Mutating a minibinder against the chi subunit of DNA polymerase III

The surface covered by the binder, on the chi subunit of Acidithiobacillus DNA polymerase III, centred on a loop offering backbone groups and a phenylalanine ring. Around it lay two tryptophans on helices, two prolines and several acidic residues.

Target sequence: MPVASFYTLPPTLLTAHEQRRGMCRVIAKVWQVMGEADILCPDTEAGQTLDDLLWTFQAGAFVPHARGAGEPVRIHENGAWPLQGKALVLCGLDKLPAPLPPCERLIDFIPVAEQLRGFARERYRQLKNAGFTMQVHPLEA

Starting minibinder, 77 residues: MLVRVSLKMELNEEEKKEAKEYIKNMAEFFRSRGYEVEDFDYNYIIIDEKILGYVIRAFRFKFKGYKGFEVSYEYLN

Predicted structure:
Amino acid sequence: MPVASFYTLPPTLLTAHEQRRGMCRVIAKVWQVMGEADILCPDTEAGQTLDDLLWTFQAGAFVPHARGAGEPVRIHENGAWPLQGKALVLCGLDKLPAPLPPCERLIDFIPVAEQLRGFARERYRQLKNAGFTMQVHPLEA
Amino acid sequence: MLVRVSLKMELNEEEKKEAKEYIKNMAEFFRSRGYEVEDFDYNYIIIDEKILGYVIRAFRFKFKGYKGFEVSYEYLN
């Protein structure tokens, strides 16, 4: 059965930028463990912001990435989701893709903002009902 | 054919360690993909010419914020 891991953003990450840097640390771990990752972003601006940040989020880190194909870490935008993947990372989506691309592992985030937490609770319920093994972790600062 | 890609930038000692760690991780990635990476330090890497374009772009995106940043390359005989 596929696994869904939700990373809880700590309230000490006060800005969207700090939160995105935290997400980049999780993405780097996913790539190190699984060898590739497909990141789903809601729009081109979000994808470009993440693409830029993955170069610099941590001074010694190297995450081979690109928007689209060609690298092990791949950023997807505007509903152009992959058909297959090992690790699927949801970055800033309110709702799950419909249909959900096949994956071995899904990584999601529990945001600080109350309105966005409501969306995350619904994504959690949907993944559980779809038969995912659910895990919740703190996102380490 | 091997290419030396060199960085100019003003780094303190901690920043040199961080740059070397970044370049080391890049080298390990390319070596795992079958590309030759002959040597590296905090301010250069010697690589298979096939990955030259990638390395130059990566260095520009990674290091452009550092004072005095320049990247250059030369083919080795």

The binder's first helix lay against the target loop from Ala59 to Pro64, while its second reached the same loop and target Trp55. Each round made one binder mutation in the parent, meaning the best design so far. All structures and binding effects here were computed, and would need experiments to confirm them.

The first round tried p.Glu21His, which was predicted to bind less favorably than the parent. Both residues rested against target Gly60 from the first helix, so the contacts did not explain the preference for glutamate.

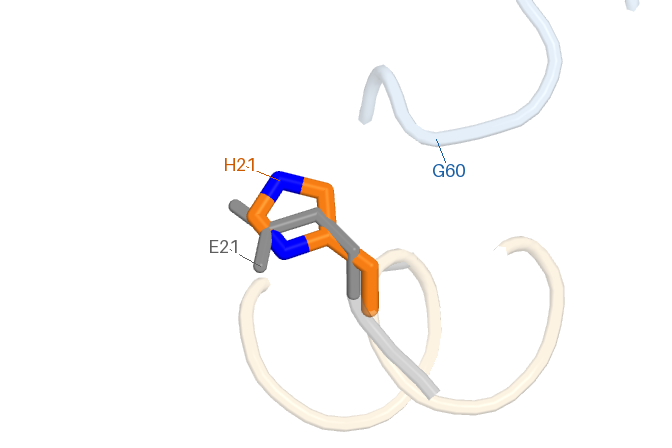
The p.Glu21His site with target Gly60; in close-ups the old side chain is gray, the new one orange and target residues blue. Only one of the repeated predictions is pictured each time, with dashes for its possible hydrogen bonds; the text goes by what most predictions agree on, which may be fewer bonds.

For p.Met26Leu, predicted binding went sharply downward. Met26, on the first helix, had lain against target Phe62, and the variant could not be placed reliably. Leucine is also hydrophobic, but its branched shape may have fitted poorly where flexible methionine could adapt.

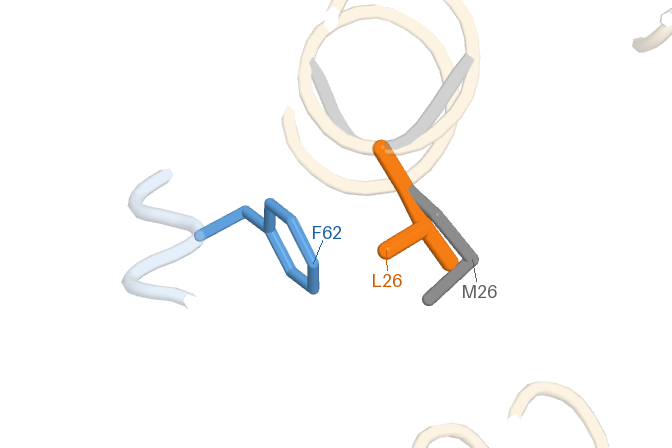
The p.Met26Leu variant laid onto the parent's pose, with target Phe62.

With p.Lys62Phe, the modelled grip loosened greatly. Binder Lys62, on the second helix, had hydrogen-bonded to the backbone of target Trp55, Gln58 and Ala59. A phenyl ring cannot donate such bonds, which probably explained why no dependable binding arrangement emerged.

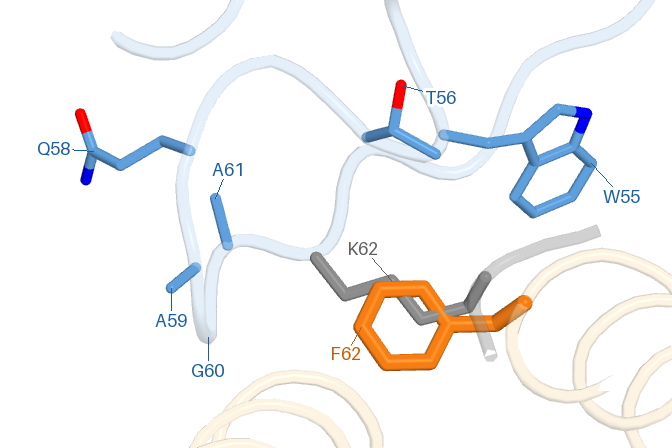
The p.Lys62Phe site with target Trp55, Thr56 and Gln58 to Ala61.

In simulations of the complex, p.Met26Ala was predicted to bind less favorably than the parent. Alanine still touched target Phe62, though it offered less hydrophobic surface than methionine. The loss was milder than with leucine, suggesting that a small side chain was easier to accommodate here than a branched one.

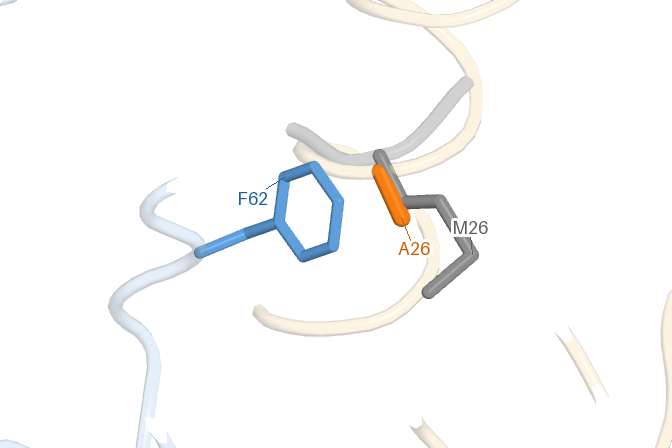
The p.Met26Ala site with target Phe62.

The next round, p.Asn25Met, sent predicted binding steeply down. Asn25 had made a hydrogen bond from the first helix to the backbone of target Gly60, whereas the variant's position on the target was uncertain. Losing the amide that could donate this bond was a likely cause.

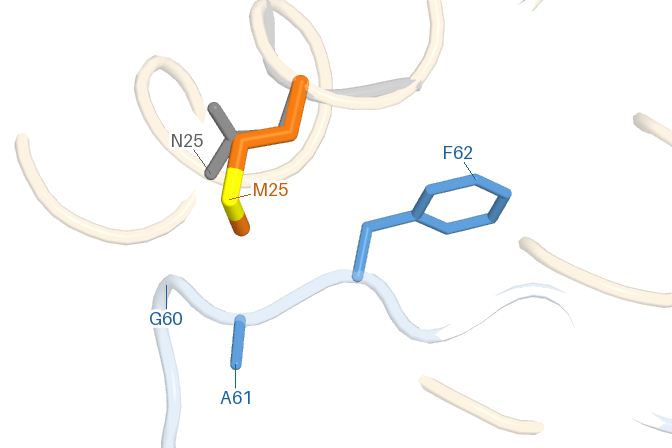
The p.Asn25Met variant laid onto the parent's pose, with target Gly60, Ala61 and Phe62.

The computed grip of p.Tyr22Ile was far looser than the parent's. Tyr22, on the first helix, had covered target Gly60, Ala61 and Phe62; with isoleucine, no convincing complex formed. A short, branched side chain presumably could not replace a broad ring lying along the loop.

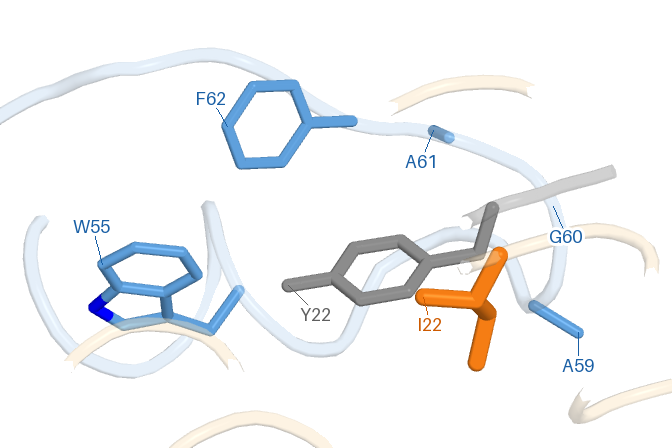
The p.Tyr22Ile site with target Trp55 and Ala59 to Phe62.

At the same position, p.Tyr22Glu was expected to bind far less favorably than the parent. The tyrosine's loop contacts again gave way to an uncertain placement. Glutamate lacks a ring, and its charge was probably costly to shield from water against this largely nonpolar patch.

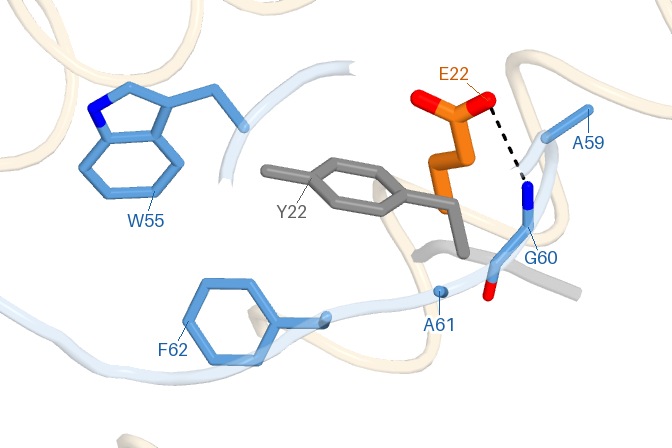
The p.Tyr22Glu site with target Trp55 and Ala59 to Phe62.

For p.Phe29Tyr, predicted binding moved upward, and the variant became the parent. From the first helix, either ring contacted target Trp31, Phe62, Pro64 and Pro72, good partners for an aromatic side chain. The added hydroxyl may have suited a partly exposed position, but no new contact accounted for the gain.

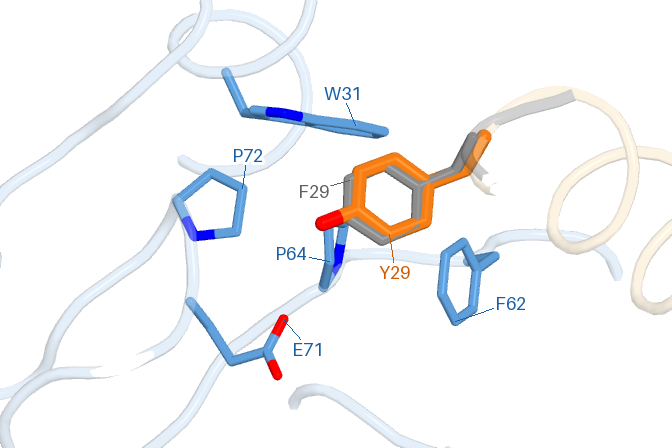
The p.Phe29Tyr site with target Trp31, Phe62, Pro64, Glu71 and Pro72.

With p.Phe61Trp, the modelled grip slackened greatly. Phe61, on the second helix, had leaned on target Trp55; tryptophan kept that contact and also reached target Asp52. Pressing a bulkier ring against a carboxylate may have been unfavorable, even though it touched more of the target.

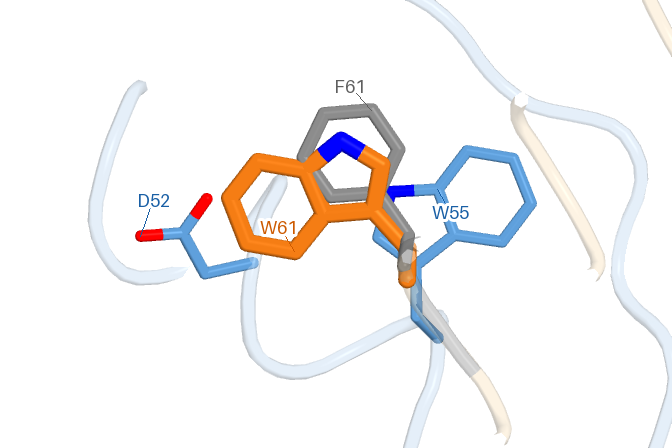
The p.Phe61Trp site with target Asp52 and Trp55.

The p.Phe61Lys variant was predicted to bind more favorably than the parent, and the mutation was carried forward alongside p.Phe29Tyr. Lysine preserved the contact with target Trp55, so a ring was not required. Its hydrocarbon stem could plausibly lie on the tryptophan while its positive tip complemented nearby target Asp52.

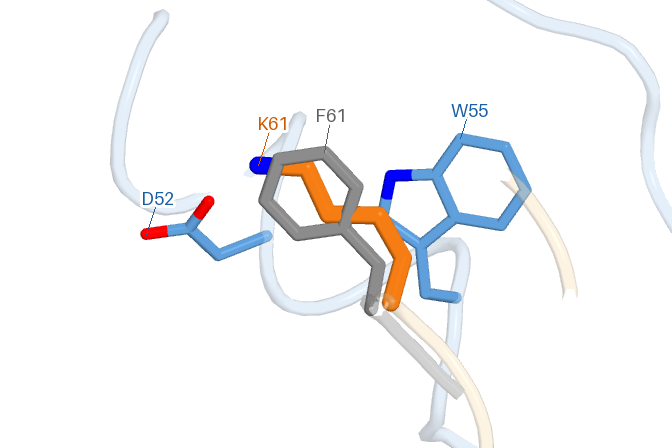
The p.Phe61Lys site with target Asp52 and Trp55.

Next came p.Ala58Met, and predicted binding fell. Ala58, on the second helix, had touched only target Trp55, while methionine also reached Phe62 and Pro64. Binder Tyr54 meanwhile lost target Phe62 and gained packing and a hydrogen bond with target Glu71. The longer side chain may have displaced a useful neighbor.

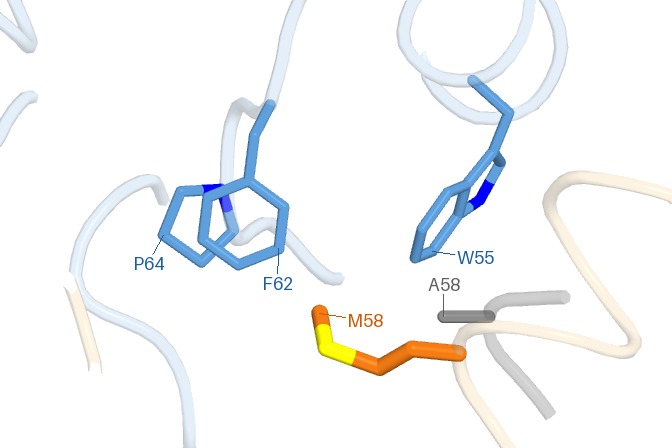
The p.Ala58Met site with target Trp55, Phe62 and Pro64.

The computed grip of p.Asn25Tyr was much weaker than the parent's. The hydrogen bond to target Gly60 disappeared, and the ring only grazed Gly60 and Phe62, although binder Tyr54 picked up target Glu71. Together with the methionine result, this suggested that a short polar side chain mattered more here than bulk.

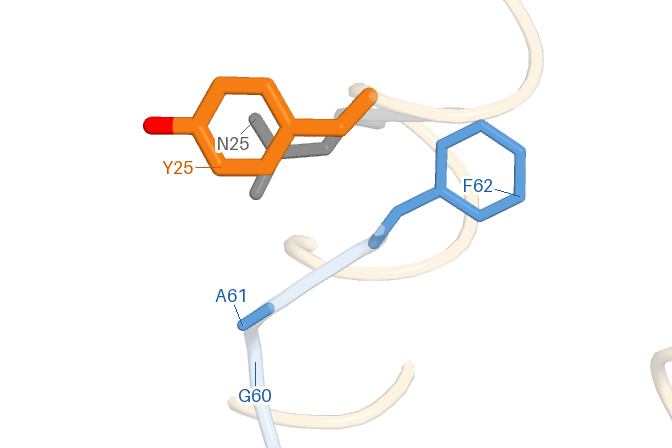
The p.Asn25Tyr site with target Gly60, Ala61 and Phe62.

In complex with the target, p.Lys61Asp was computed to bind far less favorably than the parent. Aspartate kept the contact with target Trp55 and added a hydrogen bond to it, while binder Tyr54 gained contacts with target Trp55 and Glu71. However, the new negative charge sat close to target Asp52, and repulsion probably outweighed these additions.

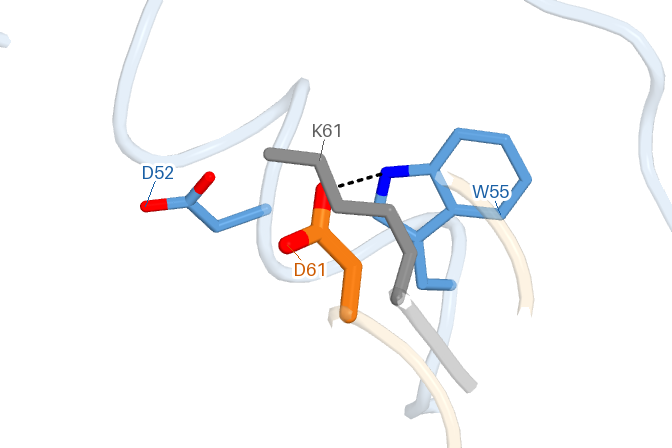
The p.Lys61Asp site with target Asp52 and Trp55.

For p.Arg57Ser, the direction of predicted binding was downward. Arg57, on the second helix, had only brushed target Trp55; serine made no lasting contact, and binder Tyr54 again met target Glu71. These changes explained little, though arginine may have helped by stabilizing the helix or attracting the target's acidic residues from a distance.

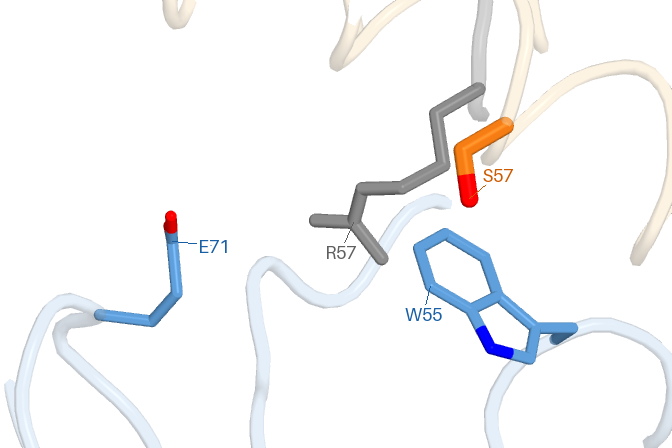
The p.Arg57Ser site with target Trp55 and Glu71.

With p.Glu18Phe, the modelled grip stayed about the same, and the parent was retained. Both side chains rested on target Ala59 from the first helix. Similar results from such different residues suggested a tolerant position.

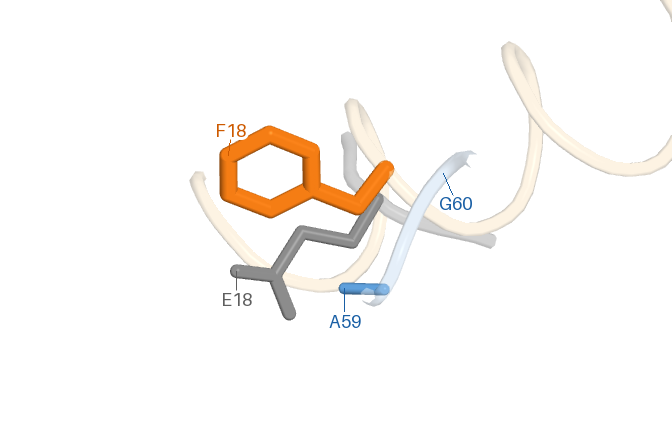
The p.Glu18Phe site with target Ala59 and Gly60.

The p.Lys62Met variant was predicted to bind far less favorably than the parent. The lysine's hydrogen bonds to the target backbone were lost, and methionine merely skimmed target Trp55, Thr56, Gln58, Ala59 and Gly60. Because methionine resembles lysine in length and flexibility, this pointed to the ammonium group, also absent from phenylalanine, as the important feature.

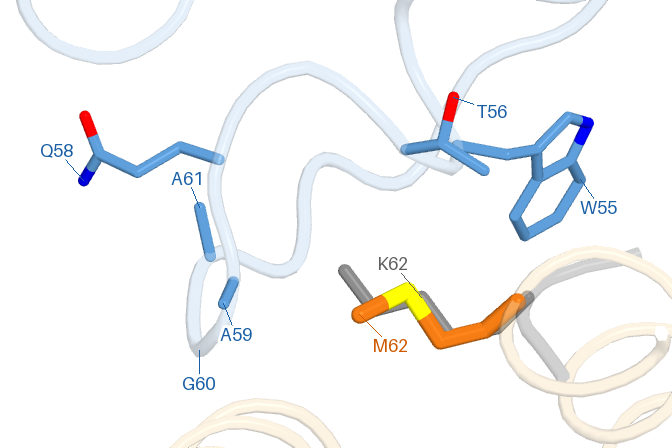
The p.Lys62Met site with target Trp55, Thr56 and Gln58 to Ala61.

For p.Tyr22Phe, predicted binding rose, and the mutation was kept. Phenylalanine retained the contacts with target Gly60, Ala61 and Phe62 and added Trp55, while its backbone hydrogen-bonded to that of Gly60. Removing the hydroxyl may have let the ring, which isoleucine and glutamate both lacked, settle more closely against the target.

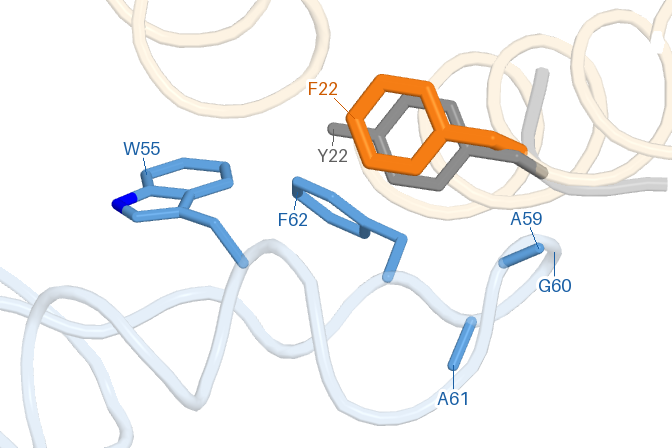
The p.Tyr22Phe site with target Trp55 and Ala59 to Phe62.

The best design overall was p.Tyr22Phe + p.Phe29Tyr + p.Phe61Lys. It was predicted to bind far more favorably than the starting design, with a confidently modelled interface in which binder Lys61 formed a salt bridge with target Asp52.

Final sequence: MLVRVSLKMELNEEEKKEAKEFIKNMAEYFRSRGYEVEDFDYNYIIIDEKILGYVIRAFRKKFKGYKGFEVSYEYLN

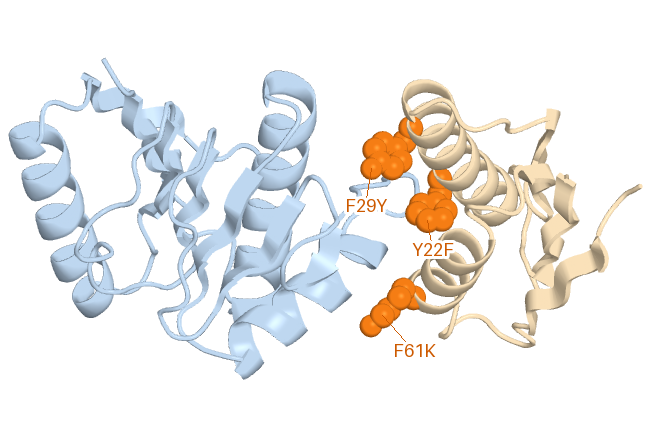
The whole final complex, with the target pale blue, the binder pale orange and side chains that differ from the start as orange spheres.

The predictions favored a binder that combined aromatic packing with hydrogen bonds to the target's backbone. On the first helix, that meant phenylalanine at position 22 against the target loop and Trp55, flexible methionine at 26 against target Phe62, and tyrosine at 29 among the target's aromatic rings and prolines. Binder Asn25 and Lys62 supplied side-chain hydrogen bonds, and every replacement tried for either carried a large predicted cost. On the second helix, the predictions also favored arginine over serine at 57, a small residue at 58, and lysine at 61 beside target Trp55 and Asp52. Position 18 appeared tolerant, while 21 preferred glutamate to histidine.

The predictions argued against removing the ring at binder position 22, substituting leucine or alanine at 26, lengthening 58 to methionine, or placing tryptophan or a negative charge at 61. Extra contacts alone were a poor guide, since several variants touched more of the target yet were expected to bind less well.